Mutating a minibinder against a death-on-curing family toxin

The starting design is a helical, 65-residue minibinder that lies against a bacterial death-on-curing family toxin from a type II toxin-antitoxin system. Every structure and outcome here is a computed prediction, with no binding measurements involved.

Target sequence: MTEQKEPAWIKKKLAVAIHHELLERHGGARGLRDEKLLESALARPQNLYAYAKPDLCDMAGAYAAGIIRNHPFADGNKRTGFVVAAVFLDSNGVELTATEEEVVAMTQAFAAGDVEESGYTQWLKDKTRPLAPADTPLPKPHQGSAKKKASPRPRRKR

Starting binder sequence: MEKKDRKIIGRLYRLLSKIEDLEQIKAAIAIVWKEISGGKYKEFREKLKDMSEEELEEFAESLAE

This is the structural model for those sequences.
Amino acid sequence: MTEQKEPAWIKKKLAVAIHHELLERHGGARGLRDEKLLESALARPQNLYAYAKPDLCDMAGAYAAGIIRNHPFADGNKRTGFVVAAVFLDSNGVELTATEEEVVAMTQAFAAGDVEESGYTQWLKDKTRPLAPADTPLPKPHQGSAKKKASPRPRRKR
Amino acid sequence: MEKKDRKIIGRLYRLLSKIEDLEQIKAAIAIVWKEISGGKYKEFREKLKDMSEEELEEFAESLAE
Repeated sequence: MTEQKEPAWIKKKLAVAIHHELLERHGGARGLRDEKLLESALARPQNLYAYAKPDLCDMAGAYAAGIIRNHPFADGNKRTGFVVAAVFLDSNGVELTATEEEVVAMTQAFAAGDVEESGYTQWLKDKTRPLAPADTPLPKPHQGSAKKKASPRPRRKR
Repeated sequence: MEKKDRKIIGRLYRLLSKIEDLEQIKAAIAIVWKEISGGKYKEFREKLKDMSEEELEEFAESLAE
């Protein structure tokens, strides 16, 4: 049973569908600003998988950071980036336990540059637990670097 | 679940049902519903957890429109 650890990837159509539905409910301008920026953001977790030994949270953090940083959508990049990461985790057997307030605060801090991607990723690791899978084999966690510098830089100036 | 939120979830299922696997569809539906409605993720996810593909389709159709 030497099954590959390849997770179920978030494809462009799924990310766009998520974005559209989030903005349908919450308002704001829908649509892609730049499709290539979305493709680049969505490639980041697969690149990690190909060239490193990421765990699921490393890849989820790369999804969120890529979308939030690249700003591929007209509006809702923070919310879409987080939700894409959350869907990736859930579909691969991991649930987020963070509260809505924690999600908003951490995602805004990352978008503002007050938290680096490694800090956002570590937050995901701290706020996740395995779902109770019925038949899904558990992925083996890879040791990521243990050196995480959570250097909060709250409120530099905006 | 409010009517507008039901329509959103039904539309999401329809977009995804031909291009994603069942677990991704369930994950997307559960997470998006939580984000749009403020509802309880675990309760809704549990409702979806054991649905077959056919059951999920019927559920989503009942929400669409």

On binder helix 1, Ile8 and Leu12 cover the target helix between Ala17 and Arg25, while Asp5 and Arg11 form salt bridges. In the following loop, Ile19 touches target Lys13. Helix 2 sets Ala27 and Ile31 against the target stretch from Ala86 to Ser91 and pairs Glu35 with target Arg79. Helix 3 adds polar contacts to target Asp90 and Glu95.

Trial 1. I19Y comes out ahead in the prediction and becomes the incumbent, the design on which further mutations are made. Where binder Ile19 touches only target Lys13, tyrosine lies against Lys11, Lys13 and Leu14 and hydrogen-bonds to the Lys11 backbone. The broad ring and its hydroxyl probably anchor the loop, and binder Leu15 and Leu16 also gain contacts.

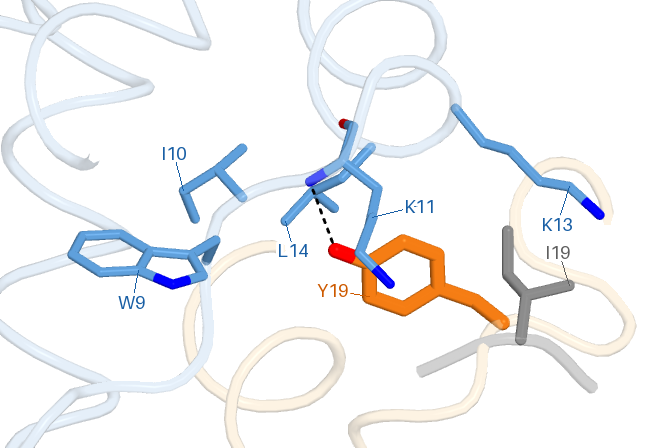
I19Y beside target Lys11, Lys13 and Leu14, with the old side chain gray, the new one orange and target residues blue. Dashes in these pictures mark polar contacts in a single prediction; the text follows the consensus of the predictions, so the two can differ.

Trial 2. I31V/E61K ranks worse and is dropped. Binder Val31 keeps the isoleucine's partners, target Ala86, Val87 and Asp90, and position 61 on helix 4 has no stable contact in either form. Binder Tyr19 loses its hold on target Lys11, but the contacts at the mutated sites do not explain why.

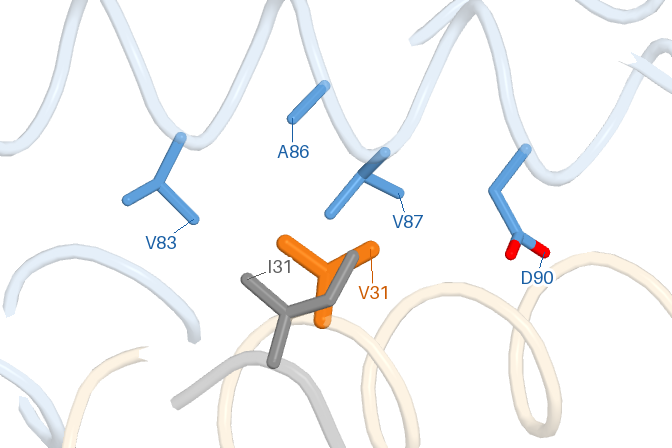
I31V with target Ala86, Val87 and Asp90.

Trial 3. With Y19I/K42E, the modelled interface deteriorates sharply. Restoring isoleucine removes the loop's hydrogen bond to target Lys11 and leaves it touching only Leu14. On binder helix 3, Glu42 replaces a salt bridge to target Glu95 with a like-charge approach. Either change could contribute.

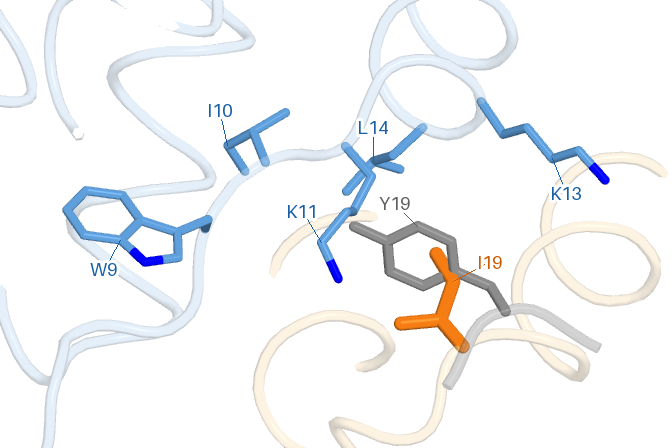
Y19I with target Lys11, Lys13 and Leu14.

Trial 4. A28Y/E35Y falls far behind in the prediction. Binder Tyr28 adds target Ile18 and Val83 to the alanine's Val87 contact. Binder Tyr35 abandons target Leu22, Val83 and the Arg79 salt bridge for a patch around Phe82, Leu96 and Ala98. Despite new hydrogen bonds there, two bulky rings may unseat helix 2.

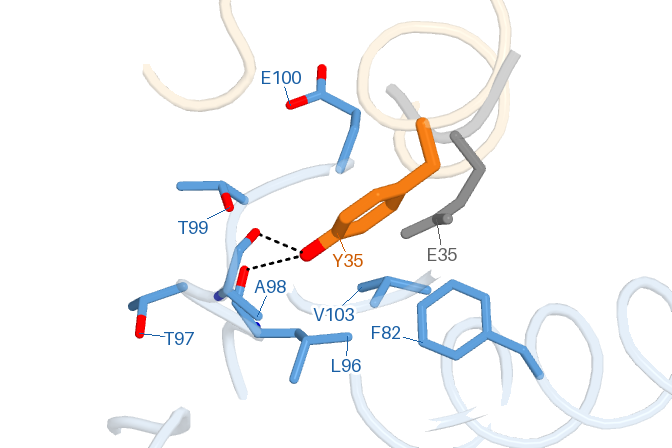
E35Y near target Phe82, Leu96 and Ala98, with the old binder laid onto the new pose.

Trial 5. Predicted binding is greatly reduced by Q24D/K42E, and the binder has no reliable placement. In the incumbent, Gln24 hydrogen-bonds to the backbone of target Ala8 and Lys42 pairs with target Glu95. Aspartate is shorter than glutamine and lacks its donor group, while glutamate reverses the lysine's charge, so both links are plausibly lost.

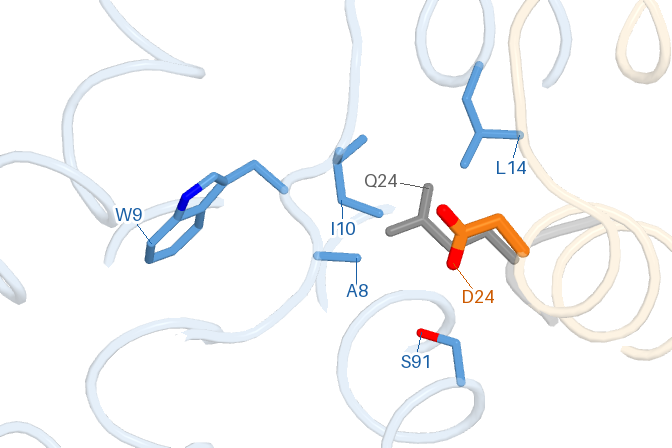
Q24D near target Ala8, Ile10 and Leu14, with the variant laid onto the earlier design's pose.

Trial 6. L12R/Y19F ranks far worse. Binder Arg12 gives up the leucine's contact with target Ala17 and pairs with target Glu21 and Glu24, but binder Arg11 loses those same salt bridges. Binder Phe19, lacking the hydroxyl, retains only target Lys13. The variant seems to sacrifice packing and a hydrogen bond merely to relocate charge pairs.

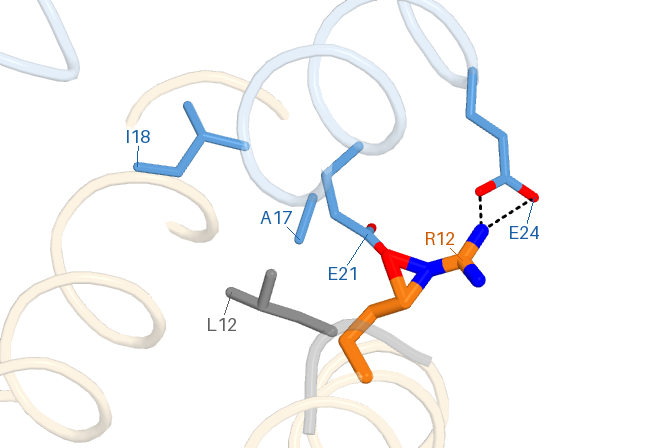
L12R with target Ala17, Glu21 and Glu24.

Trial 7. The predicted effect of A27N is strongly negative, and no dependable binding arrangement emerges. Binder Ala27, on helix 2, fits against target Val87, Asp90 and Ser91. This single mutation suggests that the helices approach too closely here for a larger, polar side chain.

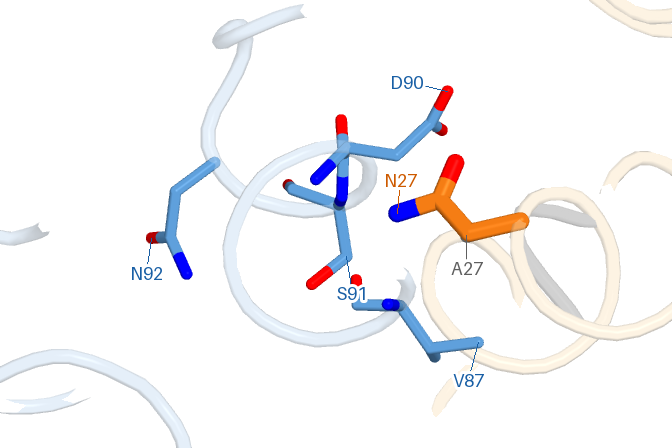
A27N near target Val87, Asp90 and Ser91, with the variant laid onto the earlier design's pose.

Trial 8. Y19D/D21M comes out far behind in the prediction. Binder Asp19 forms a salt bridge with target Lys13 but loses the ring's packing and hydrogen bond. Binder position 21 only grazes target Ala8 before and after. A charge pair appears to be a poor substitute for tyrosine, although the methionine may matter too.

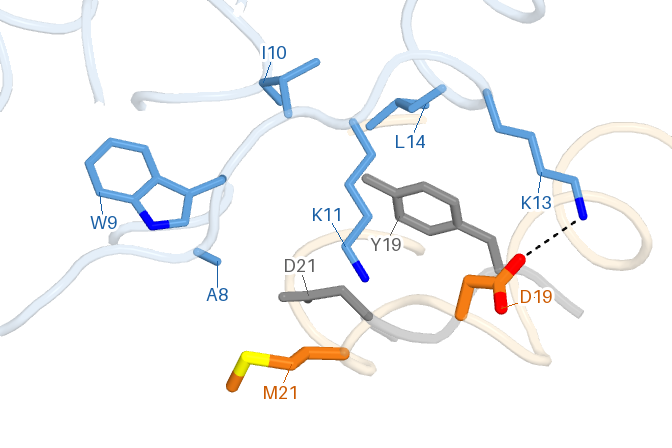
Y19D/D21M with target Ala8, Lys11, Lys13 and Leu14.

Trial 9. E23P/A27R ranks much worse, leaving the binder's position uncertain. In the incumbent, Glu23 merely brushes target Ser91, whereas Ala27 sits directly against it. Arginine probably overfills that space, and proline may also alter the start of helix 2.

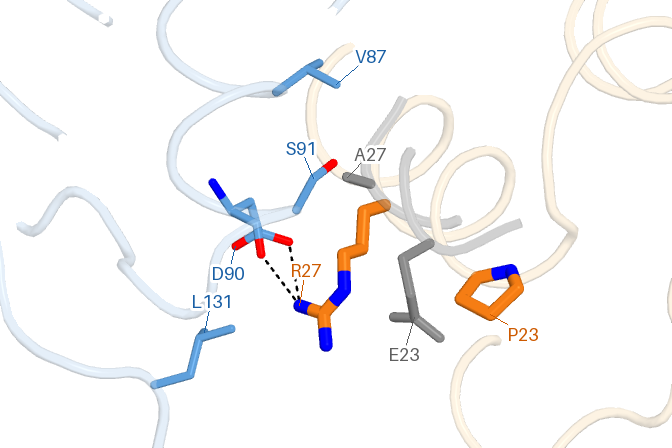
E23P/A27R with target Val87, Asp90 and Ser91.

Trial 10. Under S17N/Y41K, the modelled interface deteriorates greatly. Binder Ser17, in the loop, makes a backbone hydrogen bond to target Lys13, and binder Tyr41 rests on target Glu95. Neither replacement holds a lasting contact, and binder Leu15 loses packing too. The binder may be loosening in two separate regions.

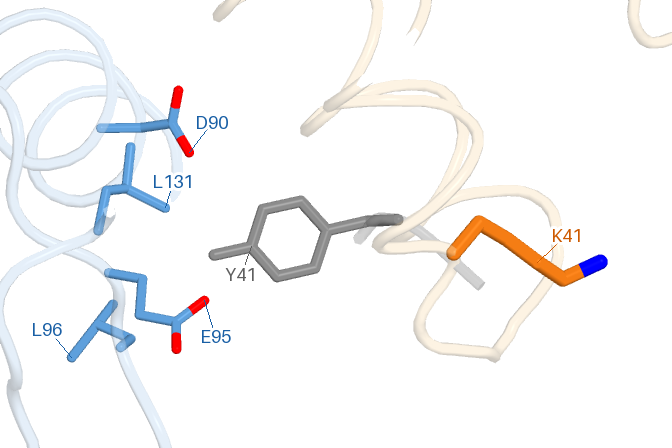
Y41K with target Asp90, Glu95 and Leu96.

Trial 11. R11E/K18E improves predicted binding, and both mutations join Tyr19 in the incumbent. On helix 1, Glu11 gives up the arginine's salt bridges to target Glu21 and Glu24 and sits against the like-charged Glu21. Binder position 18 scarcely reaches target Lys13 either way. Removing positive charge near target Arg30 and Lys13 might help, but the contacts do not readily explain the gain.

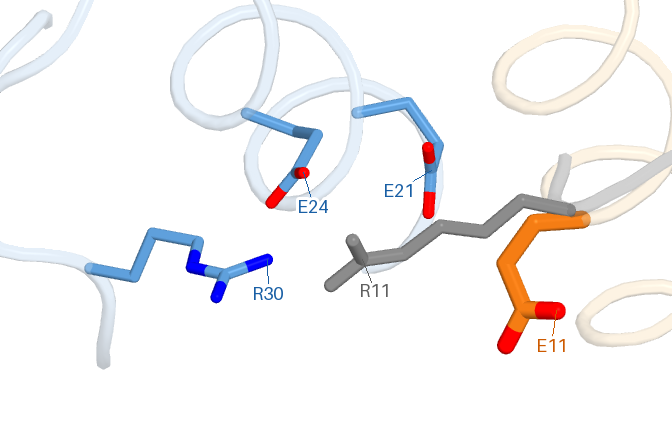
R11E with target Glu21, Glu24 and Arg30.

Trial 12. Q24V/A27Y ranks far worse than the new incumbent and yields no trustworthy pose. Valine cannot reproduce the side-chain hydrogen bond from binder Gln24 to target Ala8, and tyrosine puts a ring where alanine meets target Val87, Asp90 and Ser91. Both could disturb helix 2.

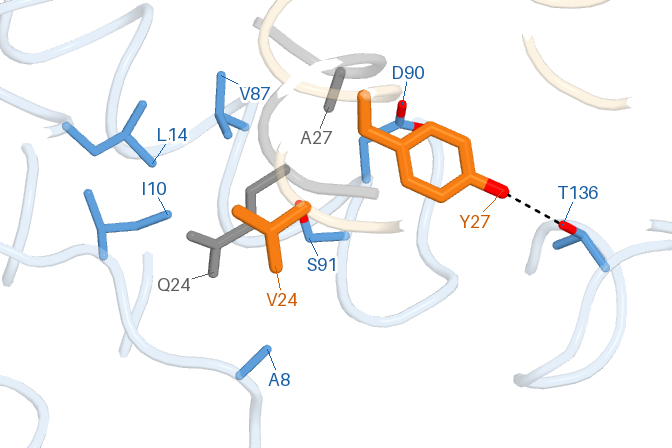
Q24V/A27Y with target Ala8, Leu14, Val87 and Ser91.

Trial 13. A27Y alone also has a large negative predicted effect. Binder Tyr27 still touches target Asp90 and Ser91 but loses Val87, and binder Gln24 switches its hydrogen bond from target Ala8 to Ser91. Together with the asparagine and arginine variants, this points to a size limit at position 27.

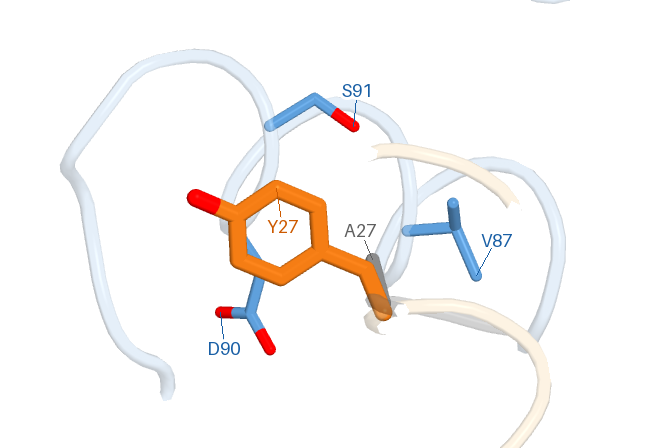
A27Y with target Val87, Asp90 and Ser91.

Trial 14. E35Q leaves predicted binding essentially unchanged and is not kept. Binder Gln35 preserves the contacts with target Leu22 and Val83, exchanging a backbone hydrogen bond to target His26 for a hydrogen bond to Arg79. At this side-chain length, a neutral polar group seems to serve as well as an acid.

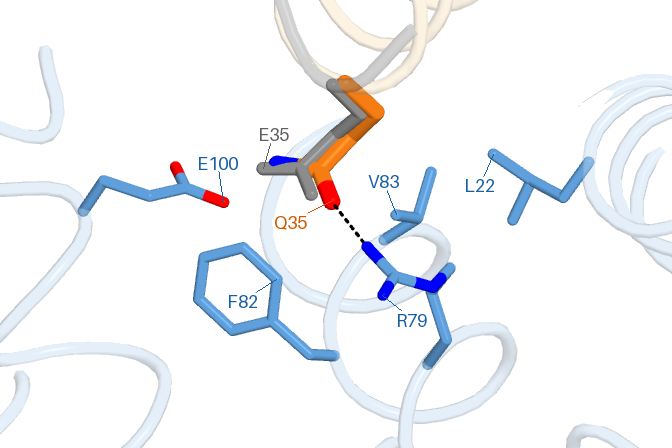
E35Q with target Leu22, Arg79 and Val83.

Trial 15. The modelled interface improves with E2D/E35D, which becomes the incumbent. Binder Asp35 releases target Val83 but keeps Leu22, hydrogen-bonds to His26 through its side chain and forms a salt bridge with Arg79. Binder position 2 has no persistent contact in either form. The shorter acid at 35 is the likelier cause, though it is not tested alone.

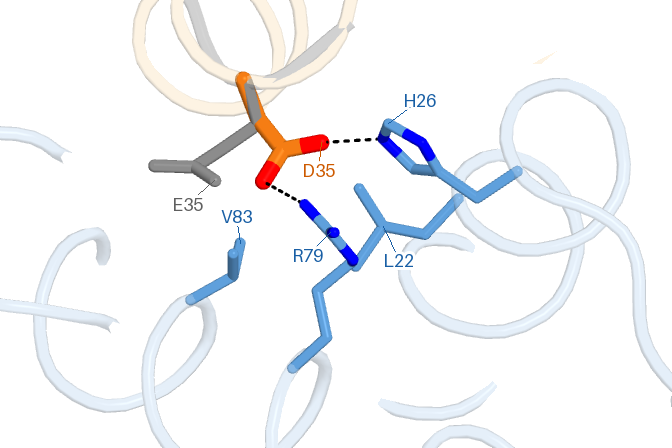
E35D near target Leu22, His26 and Arg79, with the old binder laid onto the new pose.

Trial 16. L15K/I31V ranks about level, so the incumbent stays. On helix 1, Lys15 keeps the leucine's contacts with target Ala17 and His20 and replaces packing against Glu21 with a salt bridge. Its long hydrocarbon stem may stand in for leucine. Binder Val31 again retains the isoleucine's partners.

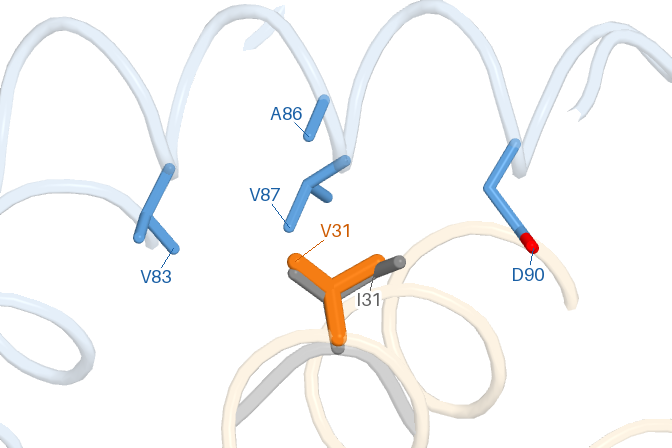
I31V with target Val83, Ala86, Val87 and Asp90.

Trial 17. The predicted effect of A30S/I31V is roughly neutral, and neither mutation is carried forward. Binder position 30 makes no consistent contact, Val31 still meets target Ala86, Val87 and Asp90, and binder Arg45 gains contacts with target Asp90 and Leu131. Valine thus looks tolerable, hinting that the loss in trial 2 involves E61K or that earlier background.

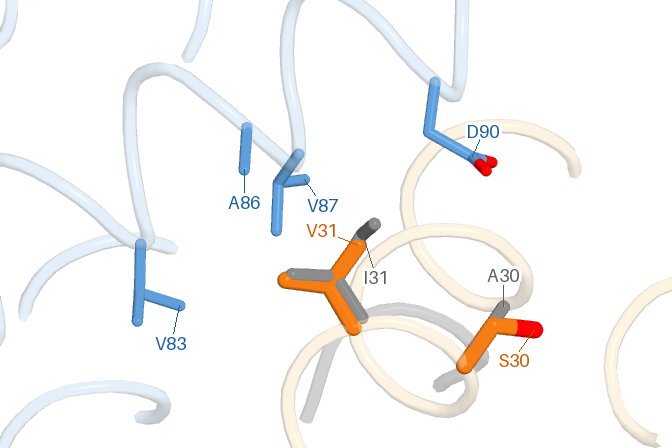
A30S/I31V with target Ala86, Val87 and Asp90.

Trial 18. V32R sharply reduces predicted binding. Binder Val32, on helix 2, rests on the hydrophobic target residues Ile18 and Leu22. Arginine leaves Ile18 and pairs with target Glu21, but also approaches the like-charged Arg25. The pose shifts, and binder Ile8 and Leu15 lose contacts, suggesting that a long, charged side chain fits this spot poorly.

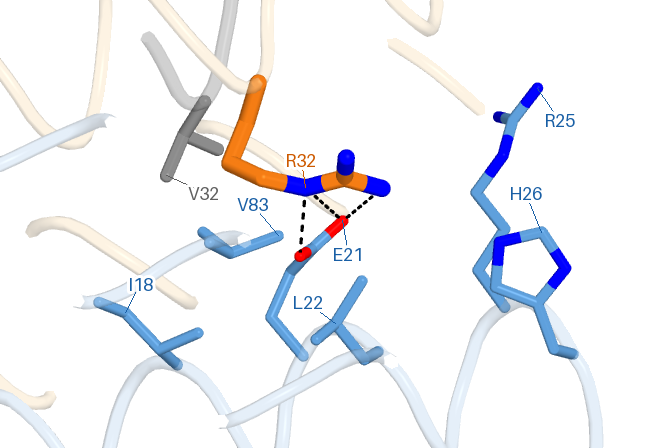
V32R with target Ile18, Glu21, Leu22 and Arg25.

The best design overall is the incumbent from trial 15. It carries E2D/R11E/K18E/I19Y/E35D, ranks far better than the start and has a confidently predicted interface.

Final binder sequence: MDKKDRKIIGELYRLLSEYEDLEQIKAAIAIVWKDISGGKYKEFREKLKDMSEEELEEFAESLAE

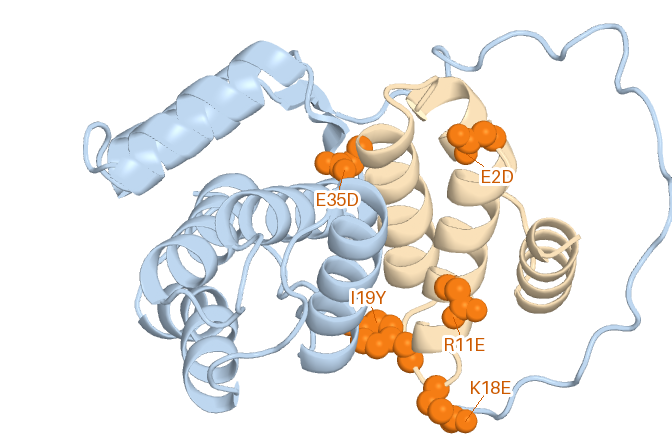
The final complex, with the target pale blue, the binder pale orange and side chains that differ from the start as orange spheres.

The predictions favor a binder whose helix 2 presents compact, nonpolar side chains to target Ile18, Leu22, Ala86 and Val87: alanine at 27 and 28, isoleucine or probably valine at 31, and valine at 32. Polar anchors flank this core, with binder Gln24 bonding to the backbone of target Ala8 and Trp9, and binder Asp35 engaging target His26 and Arg79. The clearest single gain is tyrosine at loop position 19, which combines ring packing with a hydrogen bond to the target Lys11 backbone.

In the favored model, binder Ile8, Leu12, Leu15 and Leu16 cover the target helix from Leu14 to Arg25. Binder Asp5, Lys42 and Arg45 pair with target Arg25, Glu95 and Asp90, respectively. Glutamates at binder positions 11 and 18 are favored together, for uncertain reasons.

The predictions argue most directly against enlarging position 27 or placing arginine at 32. Variants that replace Tyr19 or Gln24, reverse the charge at 42, or put tyrosines at both 28 and 35 also fall far behind, though each combines mutations. A new salt bridge that comes at the expense of existing packing is generally no gain in these models.